Mutating a minibinder against a Trypanosoma C2 domain-containing protein

The target is a C2 domain-containing protein from Trypanosoma, possibly just one domain of it: MGKLQVCICAARNLHEQSAPCMPDPYCCVRLGDTTYKTKIVNNTCNPVWNQTLRFYVADENTAHLCVELWTTDVITDGVLGSICLPLSGLTMGIIQDSWYLLSHSPTNAELRIRLLACDFGKQPHPNQRWKITNDINNCSVLAADEKLSAAAPALMA

The starting minibinder: GPGDLRLEETSGDPRDWLYYYVDRRGRERSRTYAEVLARFRRLYRNNVNPATGRPLTDAEIDALFAEKLARAIERIRAARAQ

Predicted complex (target, then binder):
């Protein structure tokens, strides 16, 4: 079975214009029969969790990582949005780090998720070998990739 | 939804009340004060206080609960007065 690392990093744009108070967001994260919940971040429309989760993947061609964004409420909880991500496009050893637009979100909320297929997926191109890792929290790879993405010139020499 | 919440105010003390909500199947359900508090404590037990970097204490959880419950009661009463 394949090994997947997931970081539920952050969400943004959770503010409902008519809501009297800010939410207390958390995520429910599911792959097959395995489910995790993140911690609750109180009173924010821009929560940061940075919570790493690990899954076993039986078949990367059919598997989807499904995430529901919730808010606590004192009497009962509510759903703020959701997304399901296929694993079939992942490149082995390469962190995929993106903001994803949530379905069923009245505020067009986005969720930042990192995915790392440790031992399955497409073979990385030789020019990606410098960023191959087995640790989704590899600081050197993440910092270098952010610098390259943010400062990438339109004209490569 | 907001219209799905209601209070059974059996006394002047919120600790005596029933707290009603509508579940995902559309059925009205209720919780006692003790059940609402127990659920809240379970949800917040492992949360970290961002100001201190430490887990929330029982006192901090109970204070947060009291504040949020008071706001919820106020909202429900305001909605019914309209």
């Amino acid at each position: 079975m394949g090994k997947l690392q997931v970081c539920i990093c952050a969400a943004r744009n959770l503010h409902e214009q008519s809501a009297p108070c800010m939410p207390d967001p958390y995520c429910c994260v599911r792959l097959g029969d395995t489910t995790y919940k993140t911690k609750i971040v109180n009173n924010t429309c821009n929560p940061v969790w940075n919570q790493t989760l690990r899954f076993y993947v039986a078949d990367e061609n059919t598997a989807h990582l499904c995430v529901e964004l919730w808010t606590t409420d004192v009497i009962t909880d509510g759903v703020l949005g959701s997304i399901c991500l296929p694993l079939s496009g992942l490149t082995m050893g390469i962190i995929q780090d993106s903001w994803y637009l949530l379905s069923h979100s009245p505020t067009n909320a986005e969720l930042r998720i990192r995915l790392l297929a440790c031992d399955f997926g497409k073979q990385p191109h030789p020019n990606q070998r410098w960023k191959i890792t087995n640790d989704i929290n590899n600081c050197s790879v993440l910092a270098a990739d952010e610098k390259l993405s943010a400062a990438a010139p339109a004209l490569m020499a | 939804g907001p219209g799905d919440l209601r209070l059974e105010e059996t006394s002047g003390d919120p600790r005596d009340w029933l707290y009603y909500y509508v579940d995902r199947r559309g059925r009205e359900r209720s919780r006692t004060y003790a059940e609402v508090l127990a659920r809240f404590r379970r949800l917040y037990r492992n949360n970290v206080n961002p100001a201190t970097g430490r887990p929330l204490t029982d006192a901090e959880i109970d204070a947060l609960f009291a504040e949020k419950l008071a706001r919820a009661i106020e909202r429900i009463r305001a909605a019914r007065a309209q």

Every structure here is a prediction, and each gain, loss or tie is computed rather than measured.

1. L5K with R39D is computed to be unfavorable. In the starting binder, Leu5 rests against target Ile75, while Arg39 hydrogen bonds to the backbone of the target's Asp73–Ile75 loop, touches Thr76 and forms a salt bridge with Asp77. The variant cannot be placed reliably. An aspartate facing this acidic loop could be repelled, though the effects of the mutations are not separated.

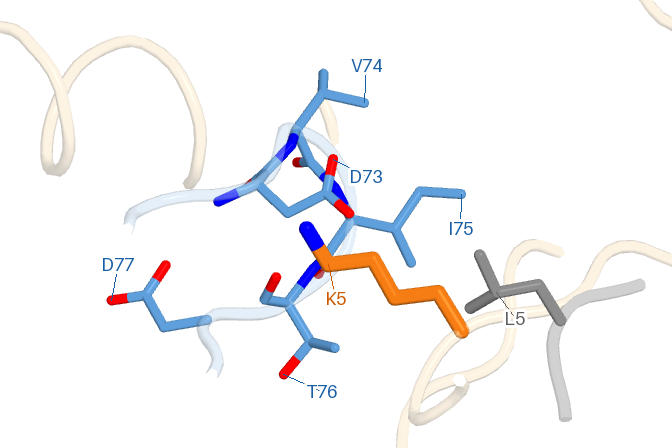
L5K laid onto the earlier pose near target Asp73 to Asp77, with the old side chain gray, the new one orange and target residues blue. Throughout, dashed lines are the polar contacts of just the one model drawn; only those that persist from model to model count as bonds in the text.

2. R31S scores below the starting design. From a binder strand, Arg31 hydrogen bonds to the backbone of target Ile75. With serine the binding pose becomes uncertain, probably because so short a side chain cannot span the gap.

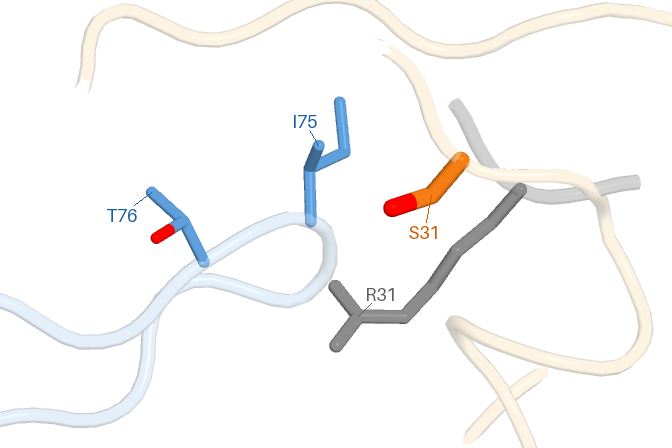
R31S beside target Ile75 and Thr76.

3. With N46D, predicted binding is essentially unchanged. Binder Asn46 only grazes target Lys39, and the aspartate finds no steady partner despite its complementary charge. Binder Tyr44 also loses hydrogen bonds to target Asp24 and Thr72, at no evident cost. The starting sequence remains the working design.

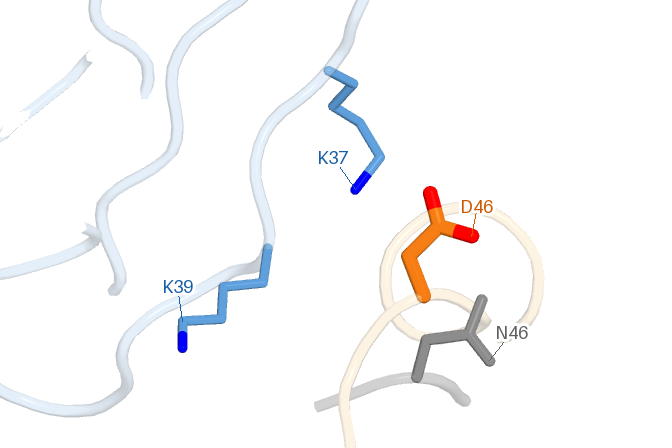
N46D near target Lys37 and Lys39.

4. Pairing R31L with A72G reduces predicted binding. Leucine cannot make binder Arg31's hydrogen bond to the target backbone, and glycine removes Ala72's light touch on target Val74 and may loosen the binder's second helix. Either could explain why no dependable pose emerges.

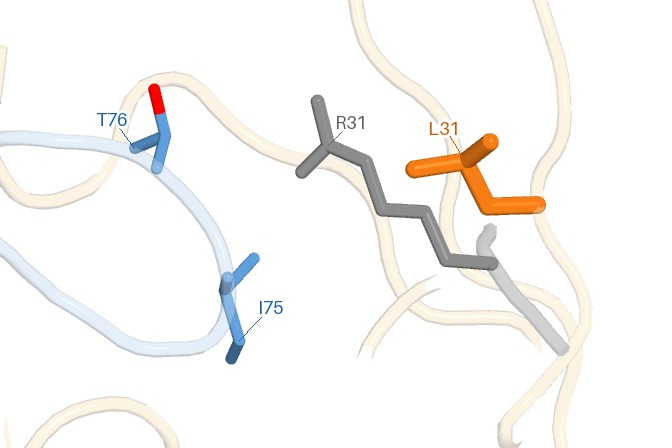
R31L beside target Ile75 and Thr76.

5. The Y21M and K68R variant scores far below the working design. Binder Tyr21 lies against target Ile75 and Thr76, and binder Lys68 pairs with target Asp24. The variant has no trustworthy pose. Arginine keeps the positive charge, making the lost aromatic ring a plausible cause, but neither mutation is tested alone.

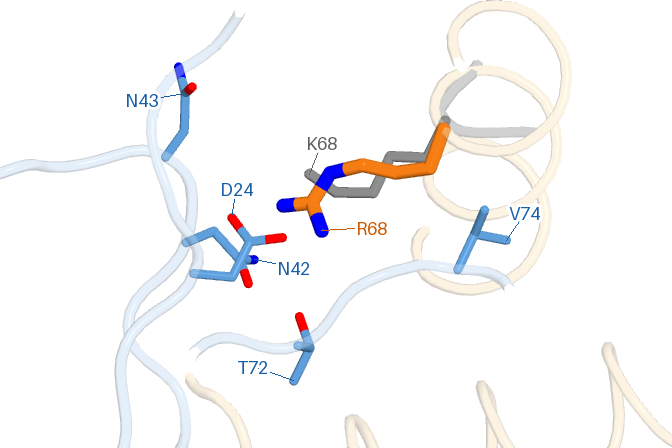
K68R laid onto the earlier pose, with target Asp24, Asn42, Thr72 and Val74 nearby.

6. R31Y plus R39L is computed to be strongly unfavorable. Both binder arginines hydrogen bond to the backbone of the target loop around Ile75, and Arg39 also pairs with target Asp77. The variant's placement is unclear, perhaps because neither replacement offers arginine's charged tip, which is well suited to exposed carbonyls and acidic side chains.

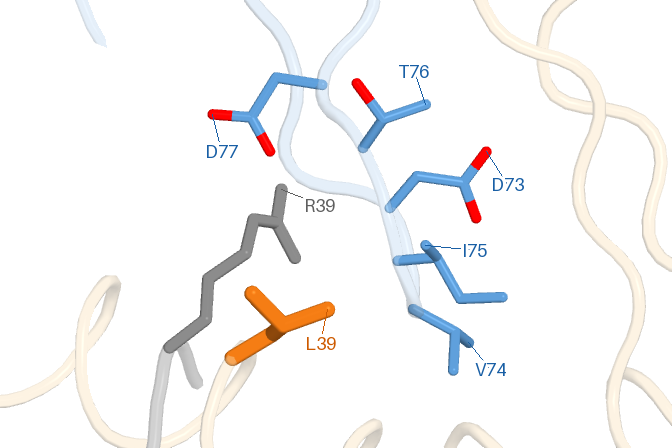
R39L alongside target Asp73 to Asp77.

7. L5Q improves predicted binding and gives a new working design. Glutamine keeps the contact that binder Leu5 made with target Ile75 and adds a hydrogen bond to target Asp73. This loop position seems to suit a side chain with a greasy stem and a polar amide tip. The gain comes even though binder Tyr44 loses its bond to target Asp24 and its packing against Thr72.

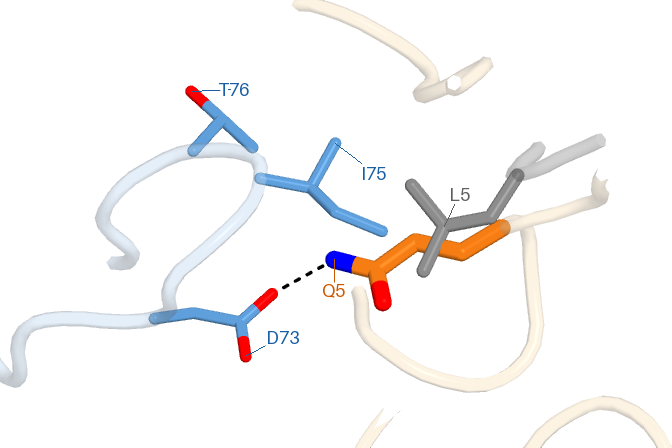
L5Q with target Asp73, Ile75 and Thr76.

8. Predicted binding is sharply reduced by Y21L with R75Y. The pair removes binder Tyr21's ring from target Ile75 and Thr76, along with binder Arg75's salt bridge to target Asp73 and its contact with Pro20. No convincing pose remains. Both variants lacking Tyr21 fare very poorly, suggesting that its broad ring matters, although each carries another mutation.

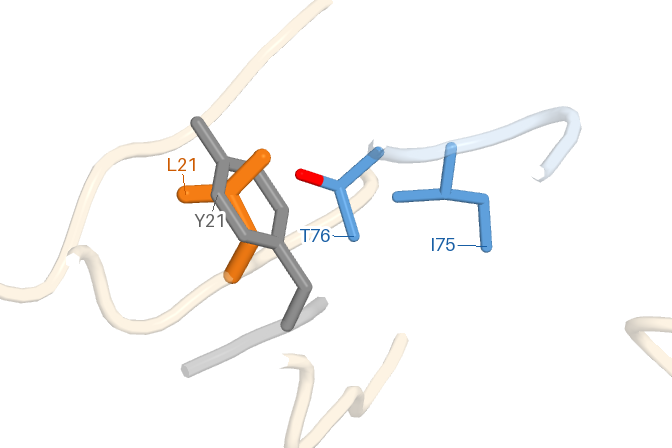
Y21L beside target Ile75 and Thr76.

9. Y44T is computed to be unfavorable. From the binder's first helix, Tyr44 leans on target Ile40 and hydrogen bonds to Asn42 and Thr72. Threonine, apparently too short, holds on to none of them. Binder Asn47 picks up a bond to target Asn42, but binder Gln5 loses its bond to Asp73.

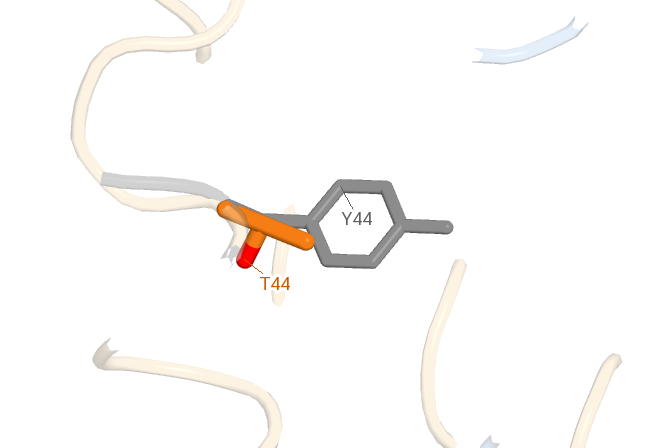
Y44T with the old binder laid onto the new pose, and no target residue close enough to draw.

10. N46D together with V48D scores above the working design, and both are carried forward. Neither binder loop position had a steady contact. Now Asp48 forms a salt bridge with target Lys39, which Asp46 only brushes. Binder Asn47 also settles against that lysine, and the backbone of binder Leu43 bonds to target Lys37. Since N46D alone was neutral on the starting design, Asp48 is the likelier source of the gain.

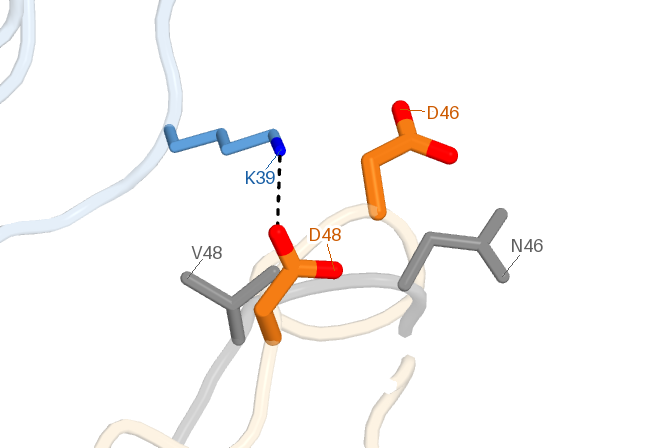
V48D and N46D near target Lys39.

11. V36L is computed to be favorable and joins the working design. In the binder's first helix, Val36 touched target Val74, whereas the longer leucine meets Ile75. The chemistry stays hydrophobic, so the benefit may come from a closer fit against the nonpolar part of the target loop.

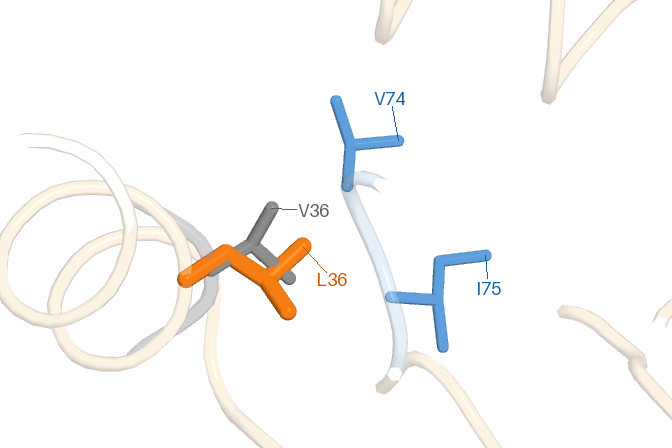
V36L next to target Val74 and Ile75.

12. R39Q reduces predicted binding. Binder Arg39 was bonding to the backbone of target Asp73 and Val74, lying against Thr76 and pairing with Asp77. Glutamine, shorter and neutral, manages only a faint touch on Asp77, so polarity alone seems insufficient. Elsewhere, binder Leu43 gains contact with target Tyr26, while binder Tyr44 loses its bond to Thr72.

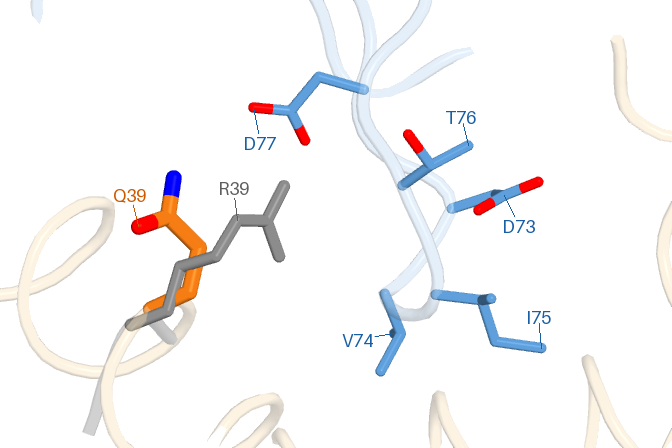
R39Q facing target Asp73 to Asp77.

13. D48V with N49D scores below the working design. Restoring valine at binder position 48 removes the salt bridge to target Lys39, and position 49 makes no lasting contact as either asparagine or aspartate. Binder Leu43's backbone bond to target Lys37 and Tyr44's packing on target Asn42 also disappear. The negative charge appears to help only where it can reach the lysine.

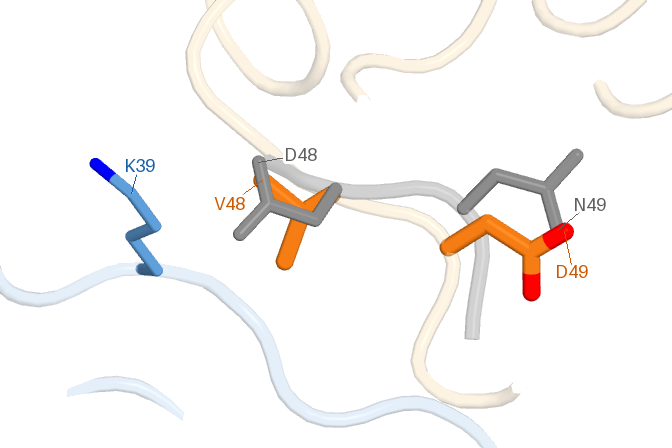
D48V and N49D near target Lys39.

14. The combination of Q5Y and R75H is computed to be unfavorable. Binder Tyr5 keeps the hydrogen bond to target Asp73 and spreads over Asp73, Ile75 and Thr76. Binder His75, however, gives up arginine's salt bridge to Asp73 and just skims target Cys21. A salt bridge between binder Arg24 and target Glu68 also goes, as does binder Tyr44's bond to Thr72. These losses may outweigh the added packing, leaving tyrosine's own effect unknown.

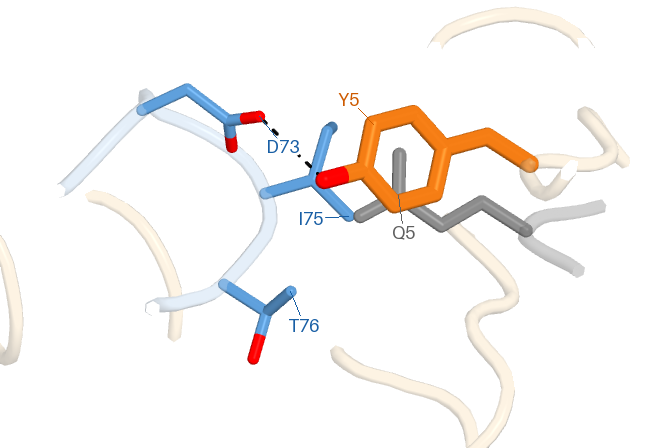
Q5Y with target Asp73, Ile75 and Thr76.

15. With Y19E and D48E, predicted binding is greatly reduced. Binder Glu19 still touches target Ile75, as the tyrosine did, and binder Glu48 still pairs with target Lys39. Nearby, though, binder Tyr21 lets go of Ile75 and Thr76 and Gln5 loses its bond to Asp73, while binder Gln5 and Ala72 gain contacts with the same loop. Putting an acid against a hydrophobic residue in an acidic loop may upset the fit, but D48E could contribute too.

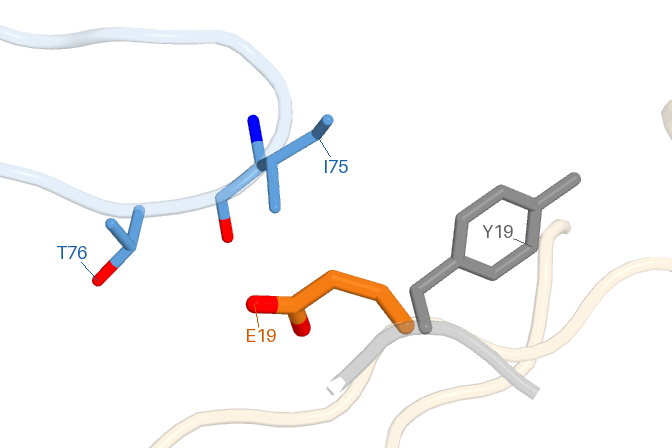
Y19E beside target Ile75 and Thr76.

16. R39F scores below the working design. The phenylalanine sits against target Thr76 and Asp77 but can supply neither binder Arg39's backbone hydrogen bonds nor its salt bridge. Binder Leu43 gains packing on target Tyr26, Ile40 and Thr72, while binder Tyr44 loses its bond to Thr72. Extra packing seems a poor substitute for arginine's polar contacts.

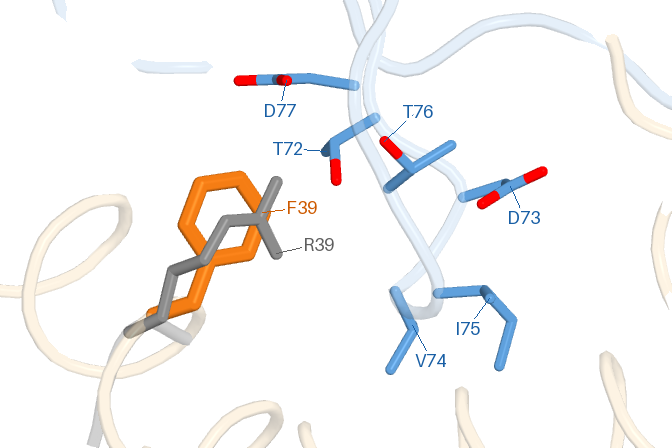
R39F alongside target Thr72 to Asp77.

17. P2V with A72K improves predicted binding, and both enter the working design. Binder position 2 has no stable target contact before or after. Where binder Ala72 hardly reached target Val74, lysine lays its carbon chain along Val74 and Ile75 and forms a salt bridge with Asp73, taking over that pairing from binder Arg75. The contacts point to Lys72 as the cause, although no variant isolates it.

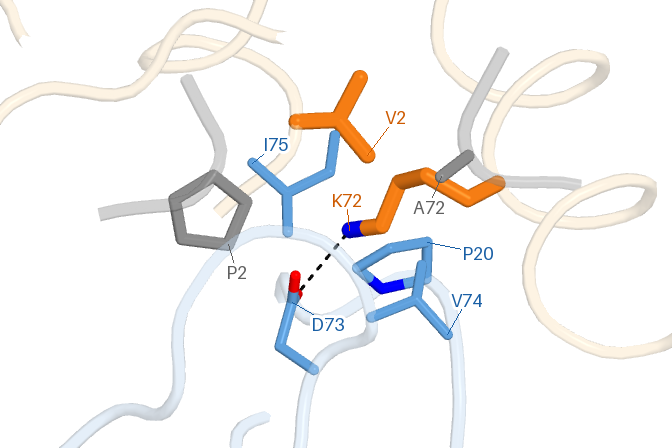
A72K and P2V, with target Pro20, Asp73, Val74 and Ile75.

That variant is the best overall. It carries P2V, L5Q, V36L, N46D, V48D and A72K, scores far above the start and has a confidently predicted interface.

Its sequence: GVGDQRLEETSGDPRDWLYYYVDRRGRERSRTYAELLARFRRLYRDNDNPATGRPLTDAEIDALFAEKLARKIERIRAARAQ

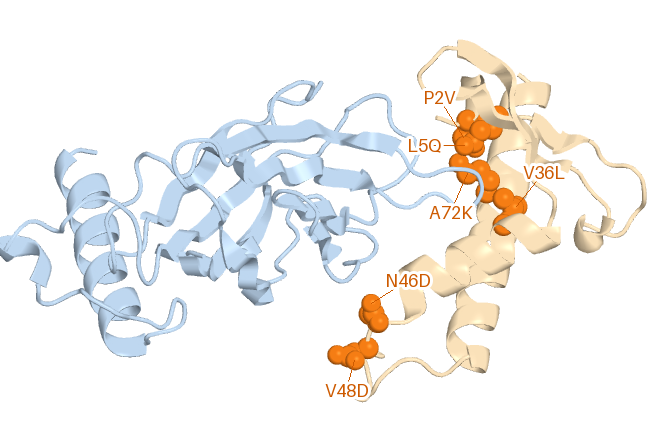
The final complex, with the target pale blue, the binder pale orange and side chains that differ from the start as orange spheres.

The predictions favor a binder that surrounds the target's Asp73–Asp77 loop. Target Val74 and Ile75 call for hydrophobic cover: binder Phe40, Phe65 and Leu69 meet the valine, and Tyr19, Tyr21 and Leu36 meet the isoleucine. The loop's backbone and acidic side chains suit long hydrogen bond donors, supplied by binder Arg31, Arg39, Gln5 and Lys72. Binder Lys68 adds a salt bridge to target Asp24.

At the neighboring patch, the predictions favor a tyrosine at binder position 44 to reach target Ile40, Asn42 and Thr72, with Asn47 bonding to the Ile40 backbone and an aspartate at 48 facing target Lys39.

They argue against replacing binder Arg31 or Arg39, shortening Tyr44, or moving the negative charge off position 48. On weaker evidence from paired mutations, they also discourage giving up the binder's rings at 19 and 21, replacing its Arg75, or placing acidic residues against the target's acidic loop.